# Refining a minibinder against a methionine-rich site on a CopC domain

Methionine, with its long, flexible, sulfur-containing side chain, is the signature residue of this site on a CopC domain-containing protein from Alphaproteobacteria. Several methionines lie there, mostly in loops, among prolines, a histidine and a pair of arginines.

Target sequence: MRLPSLAFAVATLGLIVPQVASAHTQLVSSTPTANATVAAPTKVELRFNEAVIGATARAEIAMTGMPGMPNHAPMPITGFTARLGNDRKSMTLLLRRPLASGTYRVTWSAAGADTHRMGGNFSFTVR

Starting binder, 94 residues: DEDFREAFKDFLNSQLPEEDREPVAELIDEELSEDAYKTFVELVEEAPNKEERRFVARQFINYLDDIIYERFPKVKINDEKIIEFMERFFERNQ

Structure prediction before any mutation:
């Protein structure tokens, strides 16, 4: 009549407590690709590592150079609309007109599930 | 650049139908920043020739048109008149 003390093992709850990952939104790819040279794009696409909260997603486009005048002060491009994809992992900037020849910088910010707003930028050239 | 800003605002106002003048002027004051005017003037002054100045003028016009289209999509601006104004304004300063 010993005991069932063994039964206590505790099995232990070997619960693997899932570690709450601090997921930060990052840009994983873009079209145009960073530092690419492209012709007269009619859209700019950003893809994120996770779904973003739509109300937090923002992007700005600036022209930063033009033929004969590289690296000038940024000039905003405002003629676009932003739209999230169905999975909320992409944002498409639909341009009202093709971008003119020059260099451009896209600056973005967005928050994912952890609600931390992250941001970044990338550049490309239009021939 | 403050001289250009005031001259441009007066010119644009004169090119619009009376009904659009005040609404567009208010929009331009709200949305077209001092930094944008400064950047445009610097780009025009840095342009090495007439063709490059016209290219810069076109980018400014596109920027302006997009601002106006967002709020007043039926308002039209005359690109050619704006280019002519800008050419005259900057030629006076040579």
């Amino acid at each position: 009549m010993r005991l069932p003390s063994l039964a206590f093992a505790v099995a232990t709850l070997g619960l693997i407590v899932p570690q709450v990952a601090s997921a930060h939104t990052q840009l994983v790819s873009s079209t145009p690709t960073a530092n690419a040279t492209v012709a007269a794009p009619t859209k700019v696409e950003l893809r994120f590592n996770e779904a973003v909260i739509g109300a937090t997603a923002r992007a700005e486009i600036a022209m930063t150079g033009m033929p004969g005048m590289p690296n000038h002060a940024p000039m905003p491009i405002t003629g676009f609309t932003a739209r999230l994809g169905n999975d909320r992992k992409s944002m498409t900037l639909l341009l009202r007109r093709p971008l003119a020849s020059g260099t451009y910088r896209v600056t973005w910010s967005a928050a994912g599930a952890d609600t931390h707003r992250m941001g970044g930028n990338f550049s490309f050239t239009v021939r | 650049d403050e001289d250009f800003r005031e001259a441009f605002k007066d010119f644009l106002n004169s090119q619009l139908p009376e009904e659009d003048r005040e609404p567009v002027a208010e929009l331009i004051d709200e949305e077209l920043s001092e930094d944008a005017y400064k950047t445009f003037v610097e780009l025009v002054e840095e342009a090495p020739n007439k063709e490059e100045r016209r290219f810069v003028a076109r980018q400014f016009i596109n920027y302006l048109d997009d601002i106006i289209y967002e709020r007043f999509p039926k308002v039209k601006i005359n690109d050619e008149k704006i280019i002519e104004f800008m050419e005259r304004f900057f030629e006076r300063n040579q």

All structures and binding effects described here came from computer prediction, not from laboratory measurement.

The binder faced the target with helices 3 and 4. Each round applied one or more replacements to the parent, meaning the best design so far, and only an improved variant took over that role.

## Round 1

The binder received glutamine in place of Leu43, valine in place of Ala47 and leucine in place of Val56. This variant was predicted to be a compromised binder.

It had no reliable bound structure. Leu43 had rested against target His72, Ala47 had grazed target Met69, and Val56 had met target Met66 and Met69. Added polarity or added bulk could have disturbed this largely nonpolar patch.

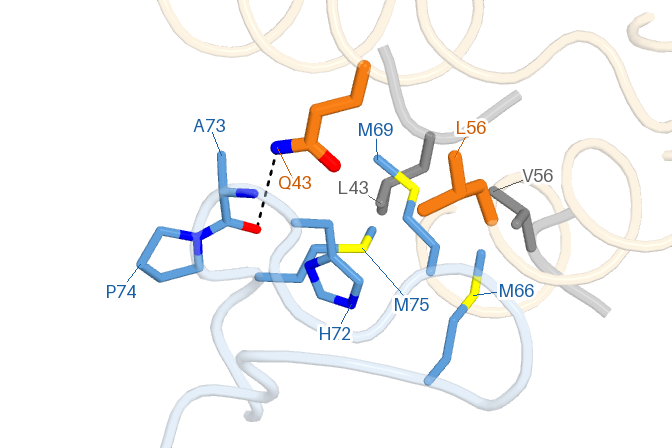
Glutamine in place of Leu43 and leucine in place of Val56 near target Met66, Met69, His72 and Met75, with old side chains gray, new ones orange and target residues blue. These views use one predicted model apiece and draw its polar contacts as dashes; a bond that most other predictions lack is treated as absent in the text.

## Round 2

With aspartate in place of Thr39, tyrosine in place of Glu46 and tryptophan in place of Asp66, predicted affinity fell.

The complex could not be modelled with confidence. Binder Asp66 had formed salt bridges with target Arg96 and Arg97 and a hydrogen bond to the backbone of target Gly79. Tryptophan cannot supply that charge, while position 39 gained a charge where threonine had touched target Met75. Either might have hurt.

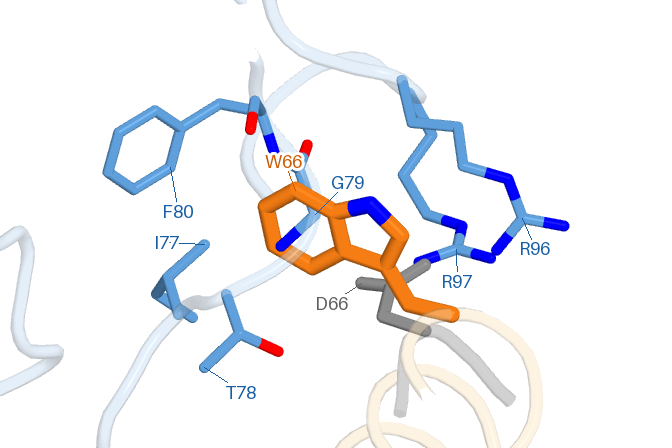
Tryptophan in place of Asp66, laid onto the parent's pose near target Gly79, Arg96 and Arg97.

## Round 3

Given isoleucine in place of Glu42 and tyrosines in place of Leu43 and Ile67, the binder was expected to hold the target more loosely than the parent.

Its placement was uncertain. Glu42 had lacked a steady partner and Ile67 had only skimmed target Thr78. A rigid ring at 43 may have crowded target His72, but this was not tested alone.

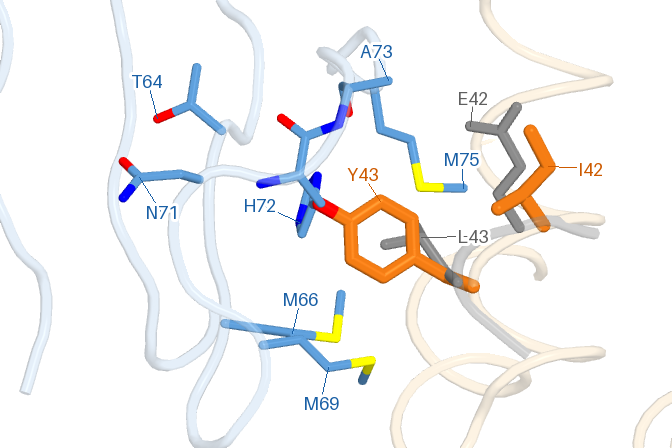
Tyrosine in place of Leu43 and isoleucine in place of Glu42, laid onto the parent's pose near target Met69, His72 and Met75.

## Round 4

The variant with aspartate in place of Glu42, isoleucine in place of Val56 and phenylalanine in place of Asp66 was modelled as a severely compromised binder.

No dependable complex emerged. It again removed the carboxylate facing the target's arginines and enlarged the side chain facing target Met66 and Met69, leaving more than one possible cause.

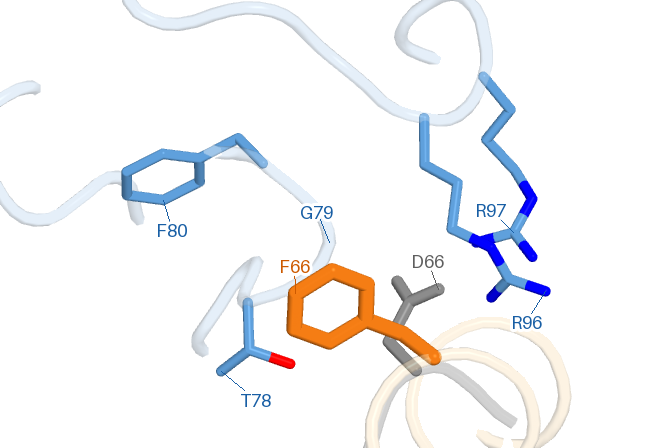
Phenylalanine in place of Asp66, laid onto the parent's pose near target Gly79, Arg96 and Arg97.

## Round 5

For methionine in place of Leu43, predicted affinity was essentially unaltered.

Leucine had touched target His72, and the more flexible methionine also reached target Met66, Met69 and Met75. Wider contact brought no clear benefit, so the parent kept leucine.

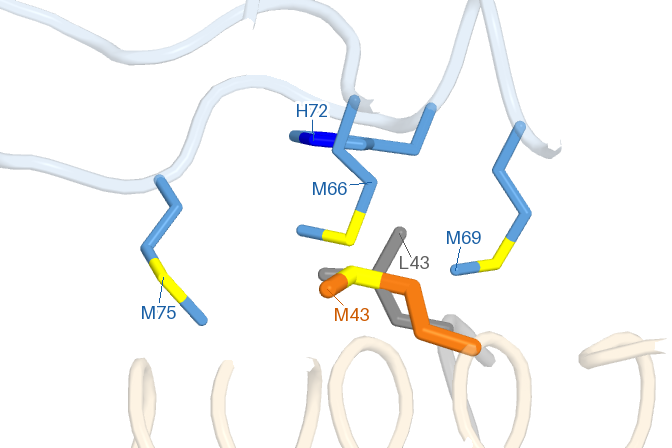
Methionine in place of Leu43 among target Met66, Met69, His72 and Met75.

## Round 6

With alanine in place of Val56, the binder was predicted to hold the target more tightly. This variant became the parent.

Valine had pressed against target Met66 and Met69, whereas alanine only brushed them. The smaller side chain may have given those methionines room to settle, and alanine also suits a helix better than valine does. Crowding would fit the earlier losses with leucine and isoleucine here, although both came with other replacements.

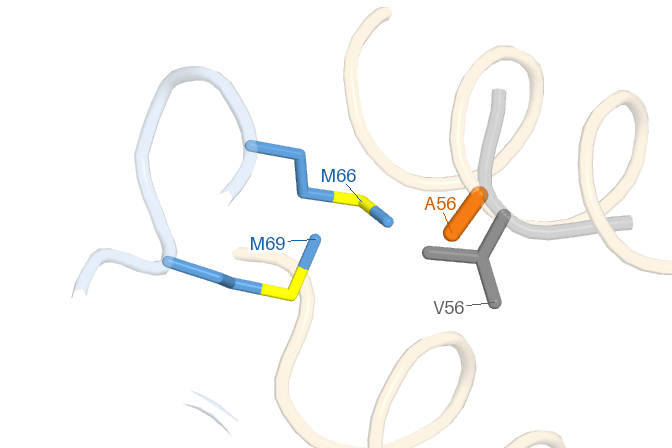
Alanine in place of Val56 beside target Met66 and Met69.

## Round 7

The variant with glutamine in place of Glu46 was computed to be equivalent to the parent and was not kept.

Both side chains made only glancing contact with target Met69, suggesting that charge mattered little at this edge of helix 3.

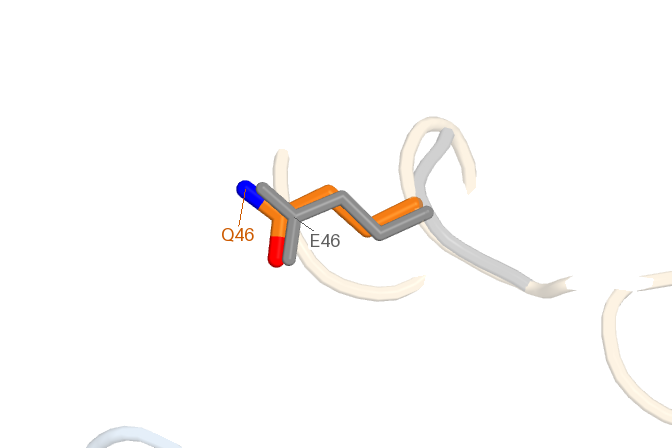
Glutamine in place of Glu46, with no target residue close enough to be drawn.

## Round 8

With methionine in place of Ala47, arginine in place of Glu52 and proline in place of Asp65, predicted affinity dropped steeply.

No trustworthy pose was found. Ala47 had lain against target Met69, and Glu52 had skirted the same loop. Asp65 had paired with target Arg96 and Arg97. Proline removes that charge and tends to break helices, making it a likely but unproven culprit.

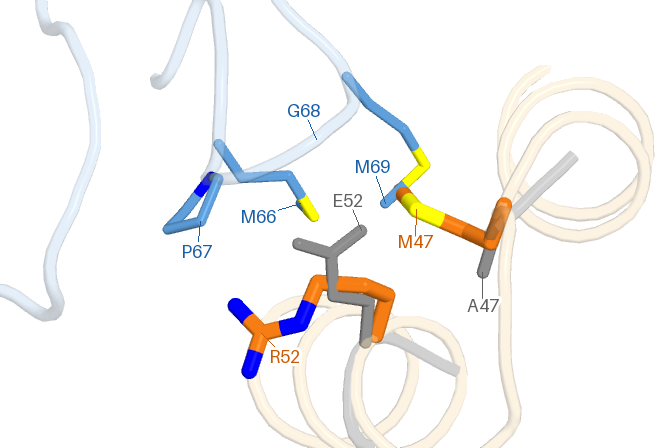
Arginine in place of Glu52 and methionine in place of Ala47, laid onto the parent's pose near target Met66, Pro67, Gly68 and Met69.

## Round 9

With glycine in place of Tyr63, the binder's predicted grip was far looser than the parent's.

The tyrosine had lain against target Pro76, and aromatic rings make good partners for proline. Glycine removed that surface and may also have destabilized helix 4. The variant could not be placed reliably.

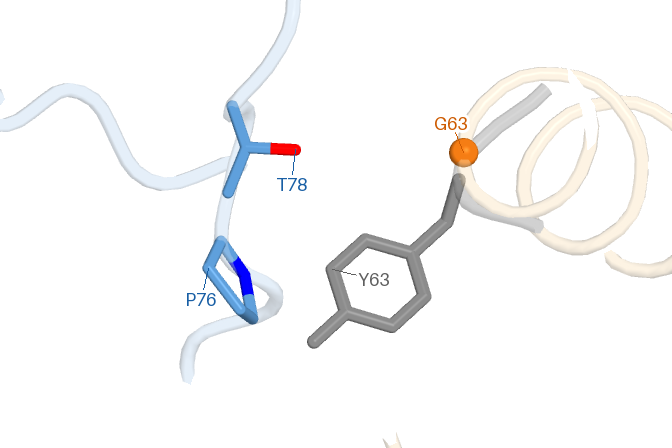
Glycine in place of Tyr63, laid onto the parent's pose near target Pro76 and Thr78.

## Round 10

The variant with lysine in place of Ile67 was modelled as an improved binder and became the parent.

Isoleucine had no steady partner in the preceding parent, while lysine lightly touched target Thr78. Elsewhere, binder Ala36 came against target Pro76. Lysine may suit this rim position because its charged tip can stay in water, but these modest contacts did not fully explain the gain.

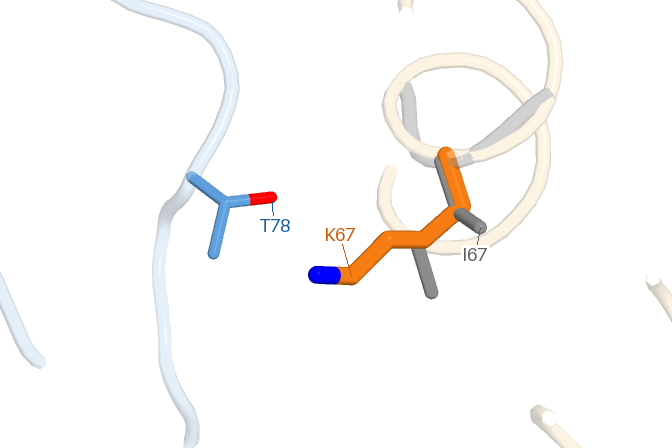
Lysine in place of Ile67 near target Thr78.

## Round 11

For glycine in place of Ala36, computed affinity stayed about the same, and alanine was retained.

The newly gained contact with target Pro76 disappeared, which suggested that it had contributed little to the previous improvement.

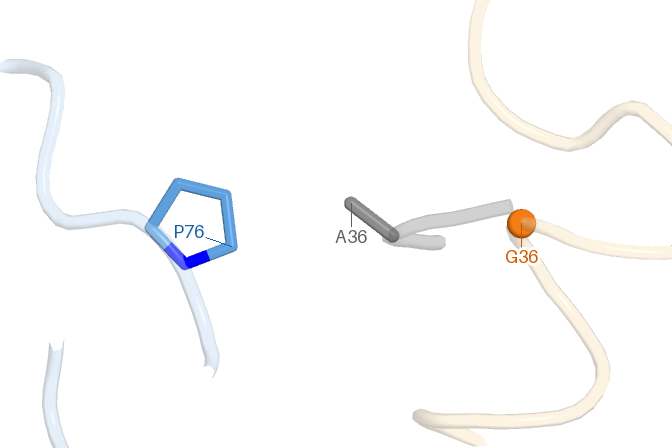
Glycine in place of Ala36 near target Pro76.

## Round 12

With leucine in place of Gln59, the binder was expected to hold on far more loosely.

Glutamine had sat against target Met63, on a strand, and the variant had no credible bound arrangement. Leucine might seem a natural partner for methionine, but its branched shape may have fitted poorly, or the glutamine's amide may have played a role that the contacts did not reveal.

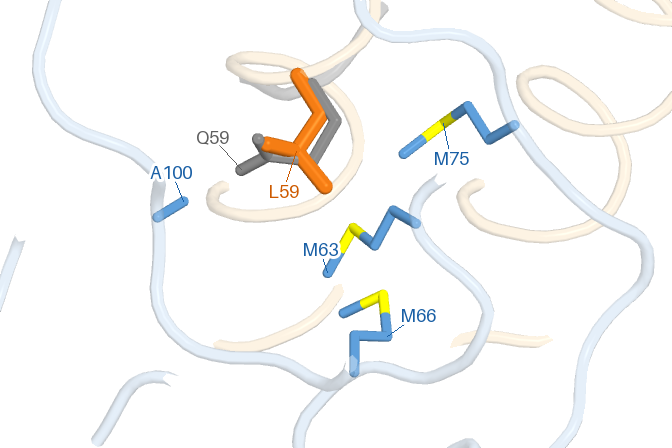
Leucine in place of Gln59 among target Met63, Met66, Met75 and Ala100.

## Round 13

The variant with asparagine in place of Asp65 was predicted to be a severely compromised binder.

Asparagine is nearly the same size as aspartate but is neutral, so it cannot form the salt bridges to target Arg96 and Arg97. The complex became uncertain after this one small replacement, pointing to charge as the important property.

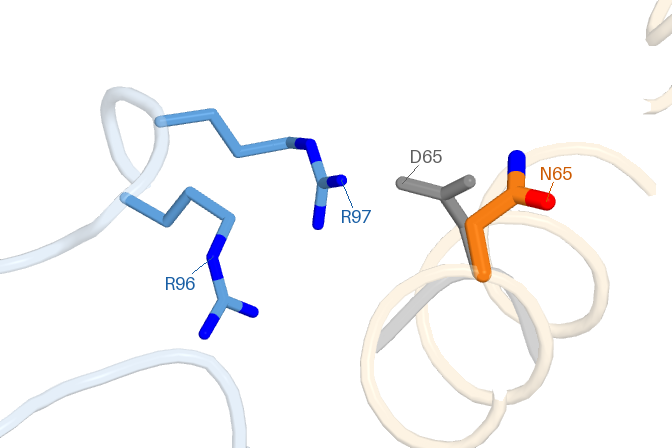
Asparagine in place of Asp65 near target Arg96 and Arg97.

## Round 14

For alanine in place of Leu43, predicted affinity was about unaltered, and the parent stayed.

In this parent, leucine had touched target Met69, His72 and Met75, while alanine touched Met66 and Met69. Together with round 5, this suggested that position 43 accepted nonpolar side chains of quite different lengths.

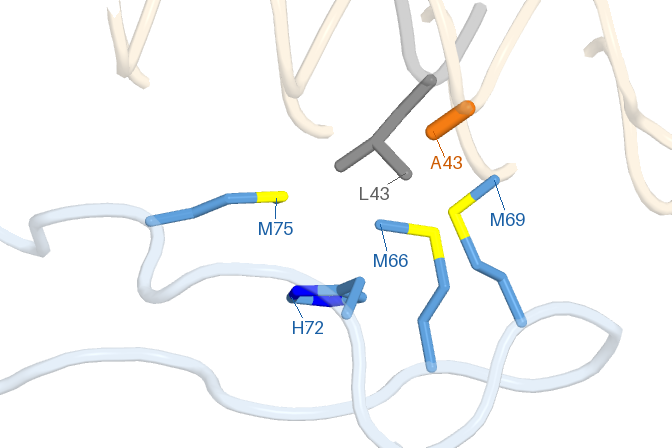
Alanine in place of Leu43 near target Met66, Met69, His72 and Met75.

## Round 15

With methionine in place of Ala47, this time alone, the modelled hold on the target loosened.

This loop position switched partners from target Met69 to Met66, and binder Glu46 moved against Met69. Meanwhile, binder Ala36 lost target Pro76, and binder Thr39 and Phe40 lost target Met75. The longer side chain seemed to have levered helix 3 out of position.

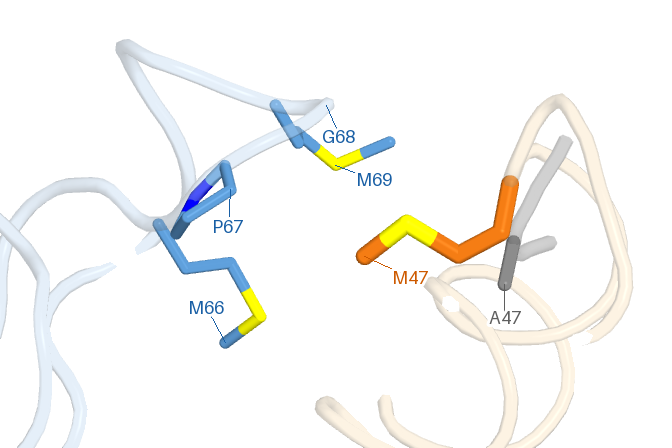
Methionine in place of Ala47 beside target Met66, Pro67, Gly68 and Met69.

## Round 16

The variant with serine in place of Asp65 was computed to be a much weaker binder.

No convincing complex was obtained. Serine can form hydrogen bonds, but like asparagine and proline it offers target Arg96 and Arg97 no opposite charge, a plausible common reason for all three losses.

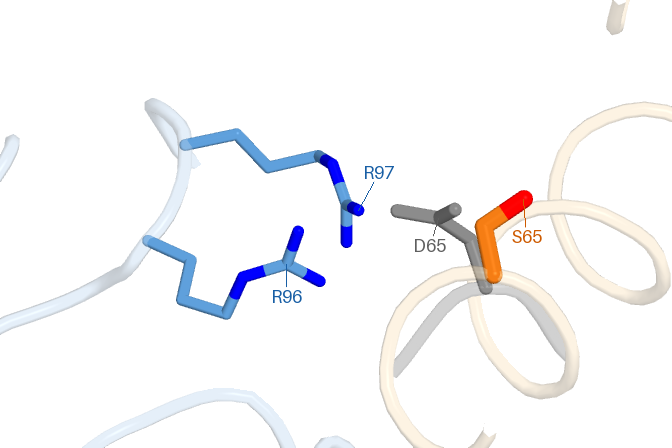
Serine in place of Asp65, laid onto the parent's pose near target Arg96 and Arg97.

## Round 17

With leucine in place of Phe55, isoleucine in place of Lys67 and phenylalanine in place of Tyr69, predicted affinity declined.

Phe55 had spanned target Met66, Pro67, Ala100 and Ser101, but leucine merely grazed Met66. Position 67 still brushed target Thr78, and position 69 still met target Arg96. Smaller contacts came and went elsewhere. Losing the ring at 55 probably hurt, although the variant also undid round 10.

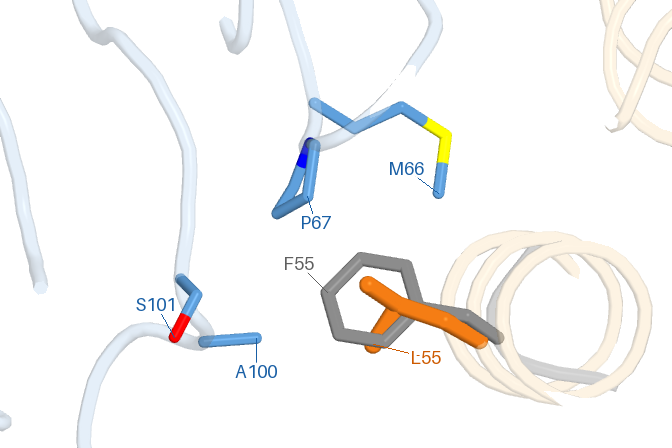
Leucine in place of Phe55 near target Met66, Pro67, Ala100 and Ser101.

## Round 18

Given aspartate in place of Glu42, methionine in place of Glu52 and tyrosine in place of Phe60, the binder was predicted to hold on far more tightly. All three were carried forward.

Glu52 had touched target Gly68, whereas methionine lay along target Met66, Pro67 and Met69, a better chemical match for that nonpolar loop. Tyr60 reached target Met75, which phenylalanine had not steadily done, while binder Phe40 and Leu43 let go of it. Binder Ala56 settled against target Met66, and position 42 still had no steady partner. The contacts pointed to positions 52 and 60, but neither was tested alone.

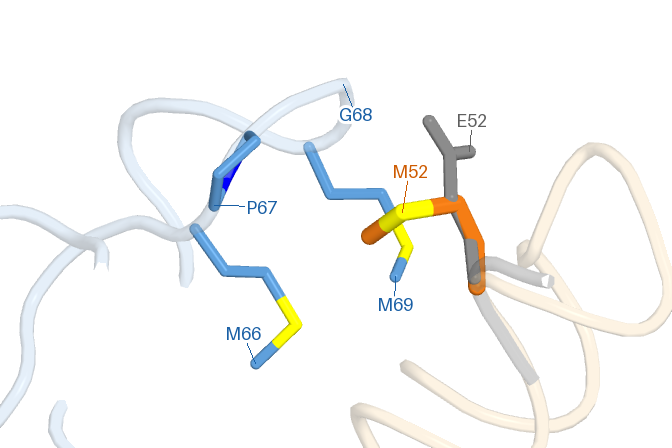
Methionine in place of Glu52 beside target Met66, Pro67, Gly68 and Met69.

## Round 19

The variant with tyrosine in place of Phe40, glutamine in place of Glu46 and histidine in place of Tyr69 was modelled as a compromised binder and was set aside.

Positions 40 and 46 still skimmed target Met75 and Met69, respectively, and histidine still met target Arg96. Binder Ala56 lost its contact with target Met66, but so small a change left the decline largely unexplained.

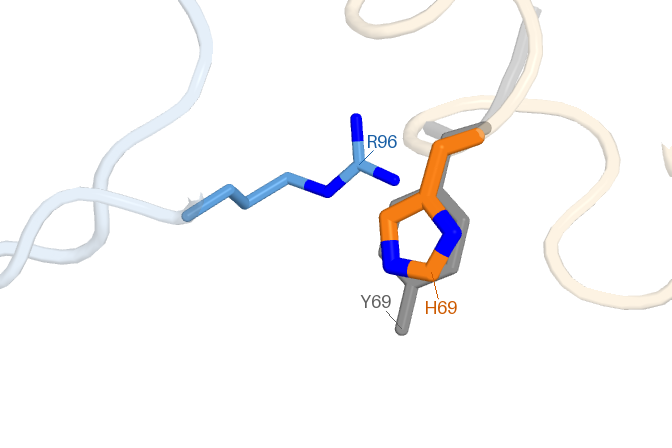
Histidine in place of Tyr69 beside target Arg96.

## What this target wants from a binder

The best design came from round 18. It carried Asp42, Met52, Ala56, Tyr60 and Lys67, had a confidently modelled interface, and was predicted to bind far better than the starting binder.

Final sequence: DEDFREAFKDFLNSQLPEEDREPVAELIDEELSEDAYKTFVDLVEEAPNKEMRRFAARQYINYLDDKIYERFPKVKINDEKIIEFMERFFERNQ

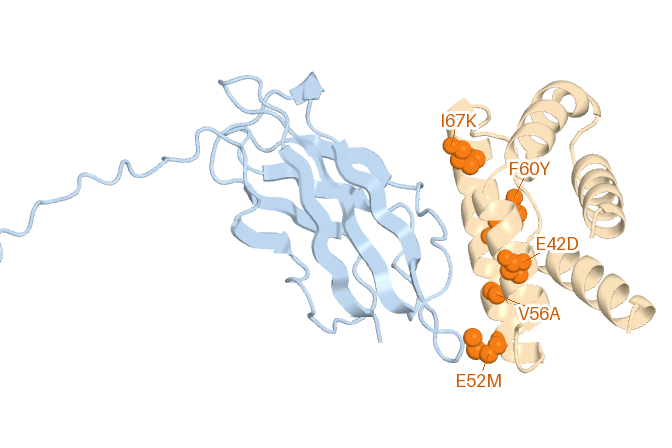
The whole final complex, with the target pale blue, the binder pale orange and side chains that differ from the start as orange spheres.

The predictions favored an interface carried mainly by helix 4, with acidic side chains facing target Arg96 and Arg97. The evidence was clearest for binder Asp65, while Asp66 was only replaced alongside other residues. They also favored keeping binder Gln59 against target Met63 and the ring of binder Tyr63 against target Pro76.

Around the target's methionines, the predictions favored fit over bulk: small alanines at binder positions 47 and 56 and, on evidence from combined replacements, Phe55, Met52 and Tyr60. At the rim, they preferred lysine to isoleucine at binder position 67, while positions 36, 43 and 46 tolerated some change.

The predictions argued against neutralizing the acidic pair, stripping away the rings at 55 and 63, putting leucine at 59, or crowding the methionine loop from positions 47 and 56.